Engineer: The target is a bacterial glyoxalase/fosfomycin resistance/dioxygenase domain-containing protein. Its site is mostly beta strands with adjoining loops, and the binder is an antibody Fv, numbered sequentially along each chain.

Target: MYLGHFSVSLAVKDIRKSLTFYEALGFEKLDGDVEQNWLILKSGEAKIGLFQGMFEEDLLTFNPSDARALEKALKDKGIEPETGTSGDEGPAHFVLKDPDGRTILVDQF

Starting design: VH: EVQLVQSGAEVKKPGSSVKVSCKASGGISITNLISWVRQAPGQGLEWMGVILPKFGPTNYAQKFQGRVTITADESTSTAYMELSSLRSEDTAVYYCARRSIWYDFFAYWGQGTLVTVSS VL: NFMLTQPHSVSESPGKTVTISCTRSSGSIGSNYVQWYQQRPGSAPTTVIYEDSERPSGVPDRFSGSIDSSSNSASLTISGLKTEDEADYYCQSSDVSLNEYVFGGGTKLTVL

Folding the sequences together gives this model.
Amino acid sequence: MYLGHFSVSLAVKDIRKSLTFYEALGFEKLDGDVEQNWLILKSGEAKIGLFQGMFEEDLLTFNPSDARALEKALKDKGIEPETGTSGDEGPAHFVLKDPDGRTILVDQF
Amino acid sequence: EVQLVQSGAEVKKPGSSVKVSCKASGGISITNLISWVRQAPGQGLEWMGVILPKFGPTNYAQKFQGRVTITADESTSTAYMELSSLRSEDTAVYYCARRSIWYDFFAYWGQGTLVTVSS
Amino acid sequence: NFMLTQPHSVSESPGKTVTISCTRSSGSIGSNYVQWYQQRPGSAPTTVIYEDSERPSGVPDRFSGSIDSSSNSASLTISGLKTEDEADYYCQSSDVSLNEYVFGGGTKLTVL
Repeated sequence: MYLGHFSVSLAVKDIRKSLTFYEALGFEKLDGDVEQNWLILKSGEAKIGLFQGMFEEDLLTFNPSDARALEKALKDKGIEPETGTSGDEGPAHFVLKDPDGRTILVDQF
Repeated sequence: EVQLVQSGAEVKKPGSSVKVSCKASGGISITNLISWVRQAPGQGLEWMGVILPKFGPTNYAQKFQGRVTITADESTSTAYMELSSLRSEDTAVYYCARRSIWYDFFAYWGQGTLVTVSS
Repeated sequence: NFMLTQPHSVSESPGKTVTISCTRSSGSIGSNYVQWYQQRPGSAPTTVIYEDSERPSGVPDRFSGSIDSSSNSASLTISGLKTEDEADYYCQSSDVSLNEYVFGGGTKLTVL
């Protein structure tokens, strides 16, 4: 079982202050628009998302090659997604909650 | 297999508007972006704009600013591109393309919609 | 913003290697990732290289991408050329300051 590349989407209070902070750590803008309250930053292989006002909790994200197969394998282990995949093929995503209520997005691309 | 399905070809008169739809199978997550790219006959690819459908932010190529509007309906997993004040040089195949905010490439493309602008 | 310039056409024989260049007009080619798309006649584009040198699943390893800072260019290299590789190829990069995506003009690859 391979969940793919990990990323994190951070719910921030002041995206401009956050941008300045992460740039000082060596992150660079990959995508997004600070005027529209979202940014994607990278440093080497590390990617983080900054989002102001779009959601309240940080999101853990995995990008697998086959989300539907992962969903099935997890269900076989007794792990039920909060929101499941739809359709039989192509892009897919599902949402898990961990035991502490953290949101995990498994998003096939 | 195509996971983006676009509306059918259209014939339009100069000065009118066109609205092309793009339905995404498998649902749209918060990290999905939908871009619109056009290709005039015998010409290259030209990026028009993008939407983050879950939340609504858009960005448009400067060339199309003021004439293009990109929208989305999350409940139907459908994005729309509307181009106004059509001219003959807007005759093109219009593609929608889907990417993740995490990866800088268009992973899936719609089949294309031919828009013909003629008087 | 910047432009990406590609040769209009290239040709090569089956089994040989071809390289398609993509030169950035201003700013550094290394400032933003470069993608490569293949488009066969009558079809939508498909990705063959993303993030300078990465291949999507299903793309053969005979496709490779590279960056040359000294010429301010990216290159798509196709080794072991096959007739099915005959297509138009586009490079693409992002202008992060304008939040725009920029395509190169495209290169027609003929396999003879």

Analyst: All structures, and whether each change helps or hurts binding, come from computation without experimental confirmation.

Engineer: What happens with heavy-chain T58N/Y108F and light-chain N99H?

Analyst: Predicted affinity falls sharply. Originally, heavy-chain Thr58 makes a backbone hydrogen bond with target Gln36, heavy-chain Tyr108 rests on target Pro91, and light-chain Asn99 hydrogen-bonds to target Lys29. The variant cannot be placed reliably, so its contacts offer no explanation.

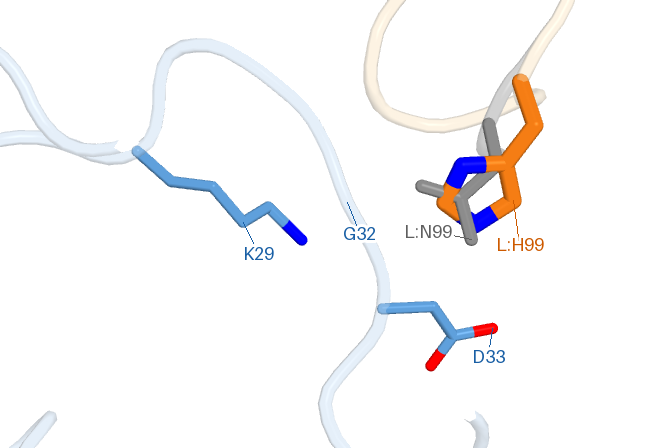
Light-chain N99H near target Lys29, Gly32 and Asp33, with the old side chain gray, the new orange and the target blue. Each close-up shows one of several predicted models, with close polar atoms joined by dashes; some don't hold up in repeat predictions, and the text doesn't count them.

Engineer: And heavy-chain P57S/W102H?

Analyst: Computed binding goes down. In CDR-H2, serine loses proline's packing against target Gln36, Trp38 and Met54. In CDR-H3, histidine gains hydrogen bonds to target Ser7 and Ser9 but gives up tryptophan's contacts with Val8, Ile40 and Ile48. The new bonds may not repay the lost nonpolar surface.

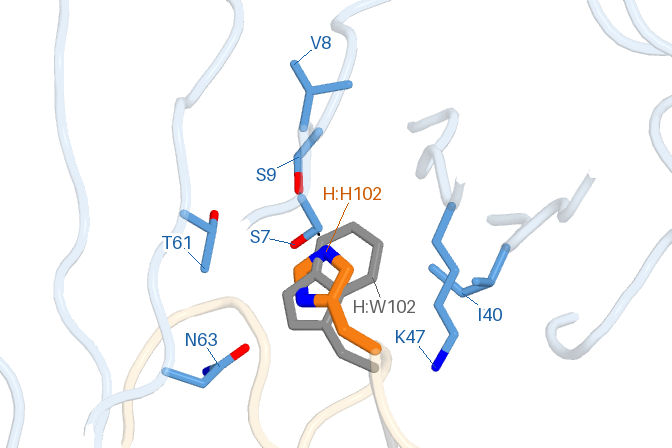
Heavy-chain W102H near target Ser7, Ser9 and Ile40.

Engineer: What about heavy-chain P57I/D104P?

Analyst: Predicted affinity rises, and this replaces the start as the working design. Ile57 meets the same three target residues as proline, while Pro104 has no lasting contact and might stiffen CDR-H3. Heavy-chain Asn32 also gains a hydrogen bond to target Asp107. Either substitution could be responsible.

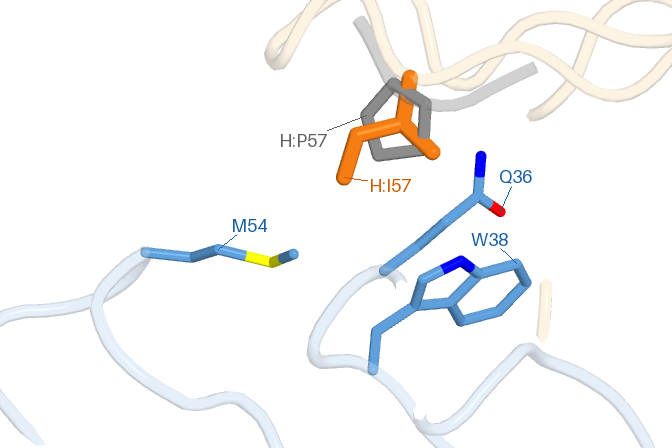
Heavy-chain P57I beside target Gln36, Trp38 and Met54.

Engineer: How does heavy-chain I30L/R99T compare?

Analyst: It is computed to be unfavorable. Position 30 in CDR-H1 shifts from target Phe55 to Leu59. In CDR-H3, short, neutral threonine cannot keep Arg99's salt bridge to target Asp31, a plausible cost.

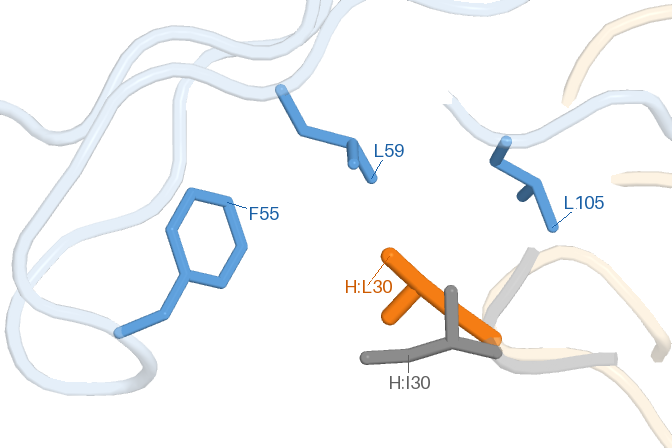
Heavy-chain I30L among target Phe55, Leu59 and Leu105.

Engineer: What comes of heavy-chain W102F/Y103F with light-chain S94L?

Analyst: Computed binding goes up, and all three carry forward. Phe102 keeps tryptophan's contacts with target Ser7, Ile40 and Lys47, trading the others for Thr61. Phe103, lacking tyrosine's hydroxyl, reaches target His5 and Asn63 as well as Phe109. In CDR-L3, Leu94 meets target Asp31, where serine had no stable partner. Together they may fit the strands more closely.

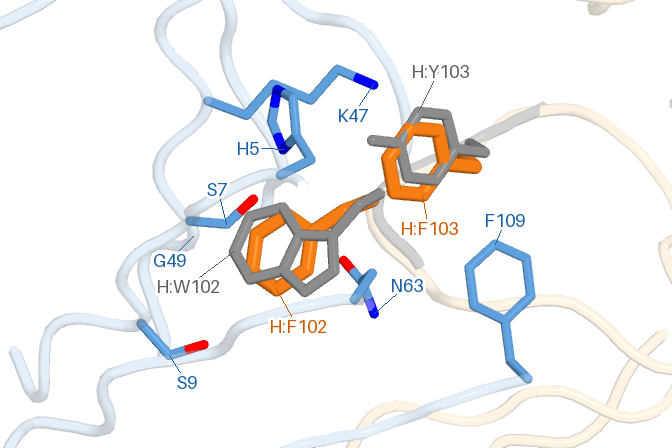
Heavy-chain W102F/Y103F near target His5, Ser7, Lys47, Asn63 and Phe109.

Engineer: And heavy-chain L33W/I57L/F105Y?

Analyst: Predicted affinity falls. Trp33 gains contact with target Trp38 while heavy-chain Leu52 loses it, suggesting competition for one surface. Leu57 drops target Gln36, and Tyr105 simply keeps phenylalanine's contact with target Phe109.

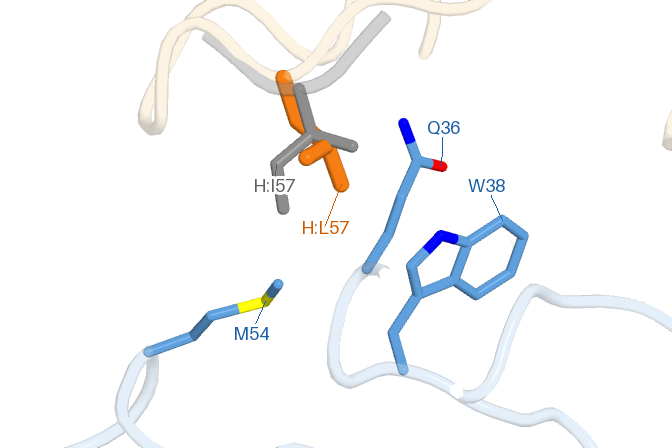
Heavy-chain I57L beside target Gln36, Trp38 and Met54.

Engineer: What does heavy-chain I30P/L52F do?

Analyst: The pair is computed to be favorable and joins the working design. Pro30 keeps target Phe55 and adds Leu105. In CDR-H2, Phe52 keeps target Trp38 and adds Phe51, its ring probably spanning these aromatic residues better than leucine, though the two contributions cannot be separated.

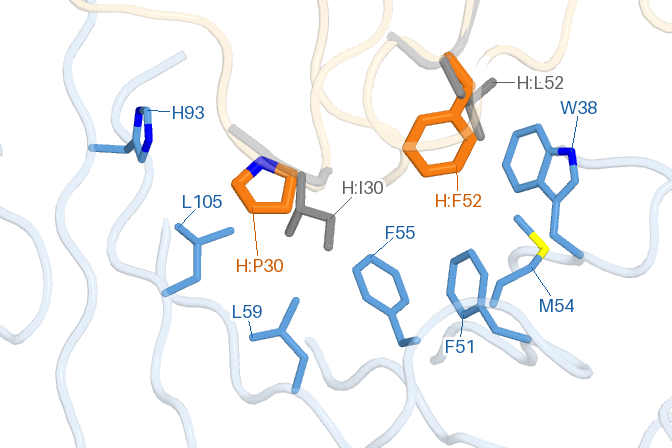
Heavy-chain I30P/L52F near target Trp38, Phe51, Phe55 and Leu105.

Engineer: How about heavy-chain Y108M with light-chain Y33E/N99A?

Analyst: Predicted affinity is about unchanged, so the working design stands. In CDR-L1, Glu33 forms a salt bridge with target Lys42 but loses tyrosine's contact with Leu30. Met108 keeps target Pro91 and loses Phe109, while Ala99 sheds only glancing contacts. Gains and losses may cancel.

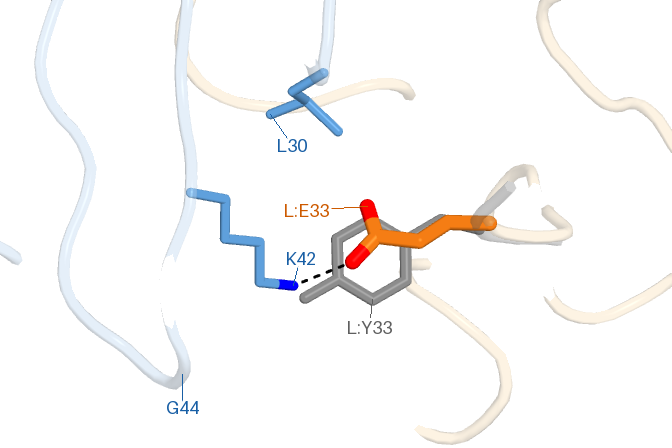
Light-chain Y33E near target Leu30 and Lys42.

Engineer: And heavy-chain F105L/Y108D?

Analyst: Computed binding stays roughly level, and neither is kept. Leu105 still lies against target Phe109, whereas Asp108 leaves that ring and only grazes Pro91. This end of CDR-H3 seems tolerant of smaller side chains.

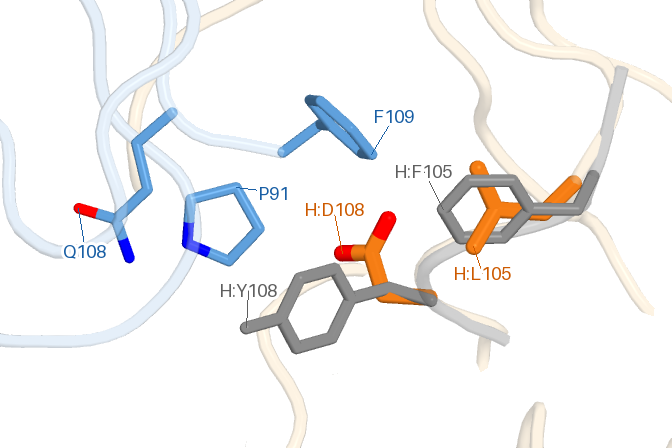
Heavy-chain F105L/Y108D near target Pro91 and Phe109.

Engineer: What follows from heavy-chain P30M/K54I/R98W?

Analyst: Predicted affinity falls steeply. Met30 keeps target Phe55 but loses Leu105, Ile54 loses lysine's faint touch on target Phe55, and Trp98 loses arginine's contact with target Pro91. Heavy-chain Ile57 also leaves target Met54. Packing thins across all three heavy-chain loops, which may explain the drop.

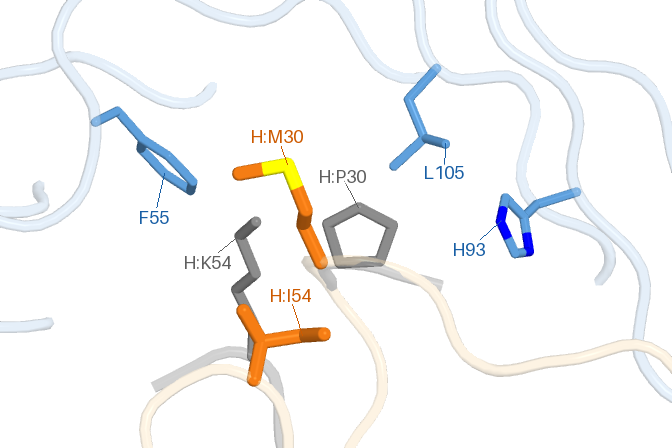
Heavy-chain P30M/K54I near target Phe55, His93 and Leu105.

Engineer: What about heavy-chain L33N/F102Q?

Analyst: This step is computed to be strongly unfavorable. Gln102 only skims the strands that phenylalanine covered and loses the backbone hydrogen bond to target Lys47. Asn33 loses leucine's light contacts, and heavy-chain Phe52 parts from target Phe51. Two polar replacements probably loosen the nonpolar packing.

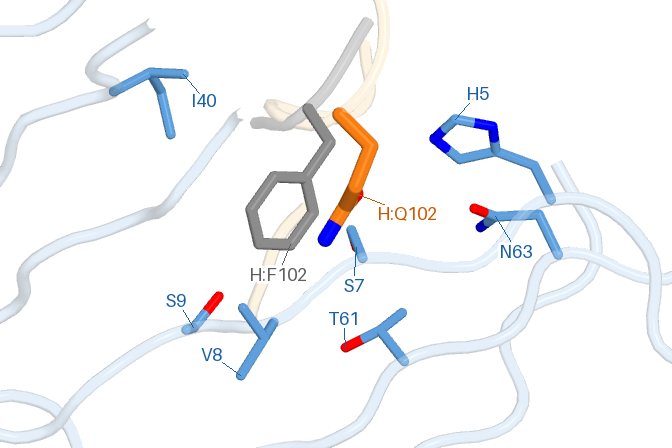
Heavy-chain F102Q near target Ser7, Ile40 and Thr61.

Engineer: And heavy-chain F102D with light-chain Y33V?

Analyst: Computed binding goes down. Asp102 hydrogen-bonds to target Ser7 and retains the backbone bond to Lys47, but the ring's packing is gone, and burying a charge is generally costly. Val33 holds target Leu30 but no longer reaches Lys42, which may also contribute.

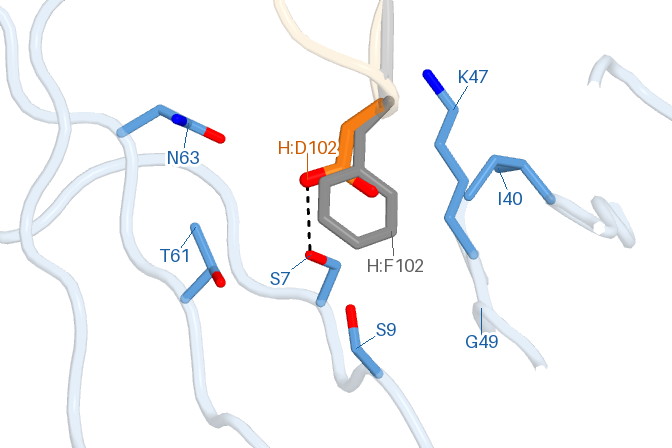
Heavy-chain F102D near target Ser7, Ile40 and Lys47.

Engineer: How does heavy-chain G26R/F55G fare?

Analyst: Predicted affinity falls a long way. Where glycine made only light contact, Arg26 hydrogen-bonds to target Ser86 and Glu89 but brings positive charge near target Arg68. Gly55 removes the ring that lay against target Met54 and Phe55. Repulsion and lost packing are both plausible causes.

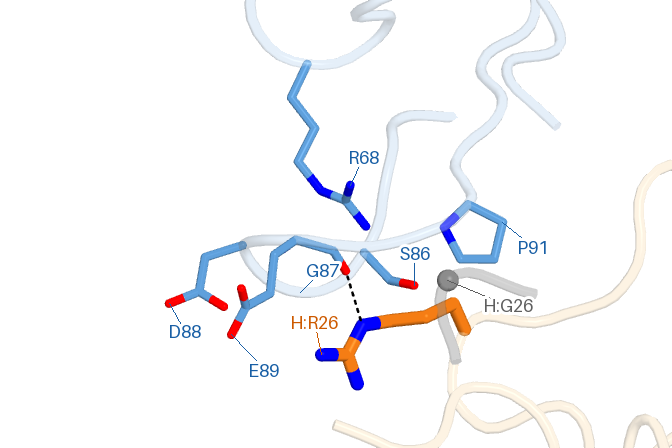
Heavy-chain G26R near target Arg68, Ser86 and Glu89.

Engineer: What of heavy-chain F52L/F102W with light-chain V96I?

Analyst: The combination is computed to be unfavorable. Trp102 recovers its earlier contacts, but Leu52 loses target Trp38 and Phe51. Ile96 still touches target Lys29, without valine's backbone hydrogen bond. Tryptophan's wider reach apparently does not compensate.

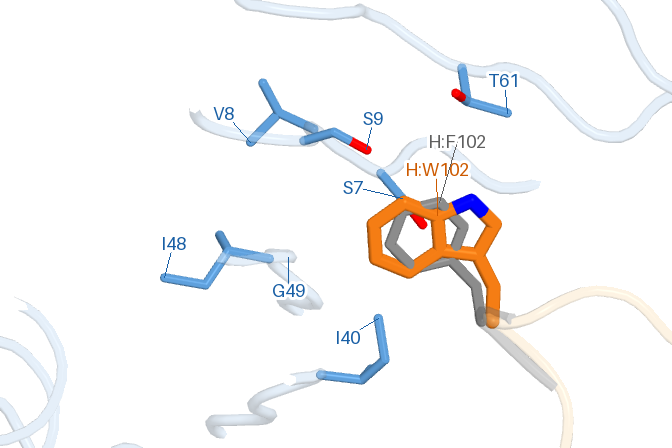
Heavy-chain F102W near target Val8, Ile40 and Ile48.

Engineer: And heavy-chain R98W/S100I?

Analyst: Computed binding goes down. Here Trp98 keeps target Pro91, and Ile100 adds target Asn63 to serine's contact with Phe109. The contacts do not account for the decline.

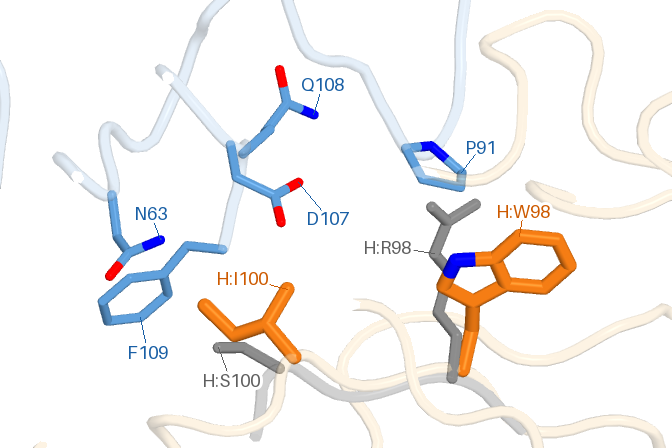
Heavy-chain R98W/S100I near target Asn63, Pro91 and Phe109.

Engineer: Which design comes out best?

Analyst: The one carrying heavy-chain I30P/L52F/P57I/W102F/Y103F/D104P and light-chain S94L, with predicted affinity far above the start.

Final design: VH: EVQLVQSGAEVKKPGSSVKVSCKASGGISPTNLISWVRQAPGQGLEWMGVIFPKFGITNYAQKFQGRVTITADESTSTAYMELSSLRSEDTAVYYCARRSIFFPFFAYWGQGTLVTVSS VL: NFMLTQPHSVSESPGKTVTISCTRSSGSIGSNYVQWYQQRPGSAPTTVIYEDSERPSGVPDRFSGSIDSSSNSASLTISGLKTEDEADYYCQSLDVSLNEYVFGGGTKLTVL

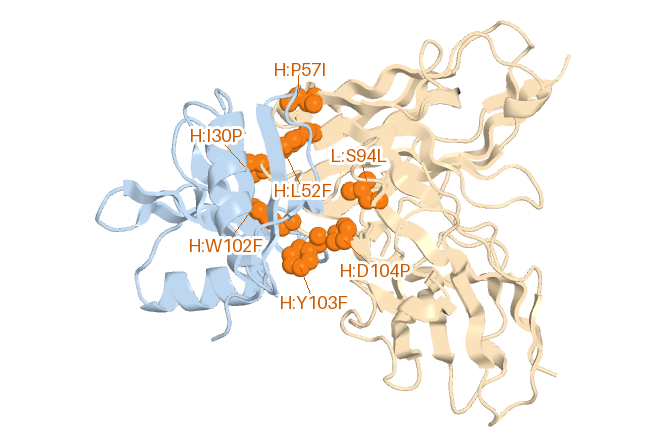
The final complex, with the target pale blue, the binder pale orange and substituted side chains as orange spheres.

Engineer: So what does this target want from a binder?

Analyst: The predictions favor nonpolar packing on its strands, supported by a few polar anchors. Every step combines substitutions, so individual preferences are inferences.

On the heavy chain, they favor phenylalanine at 102 and 103, covering target Ile40, Thr61 and Asn63, and aromatic rings at 52 and 55, covering target Trp38, Phe51, Met54 and Phe55. Heavy-chain Pro30 and Ile57 suit the edges of that patch. The retained anchors are hydrogen bonds from heavy-chain Ser29, Thr31 and Asn32 to target Asp107, plus salt bridges from heavy-chain Arg99 to target Asp31 and light-chain Glu51 to target Lys47.

They argue against polar or charged side chains at heavy-chain 102, tryptophan at heavy-chain 98, removing the CDR-H2 rings, and positive charge near target Arg68. Extra hydrogen bonds or bulk do not reliably raise predicted affinity.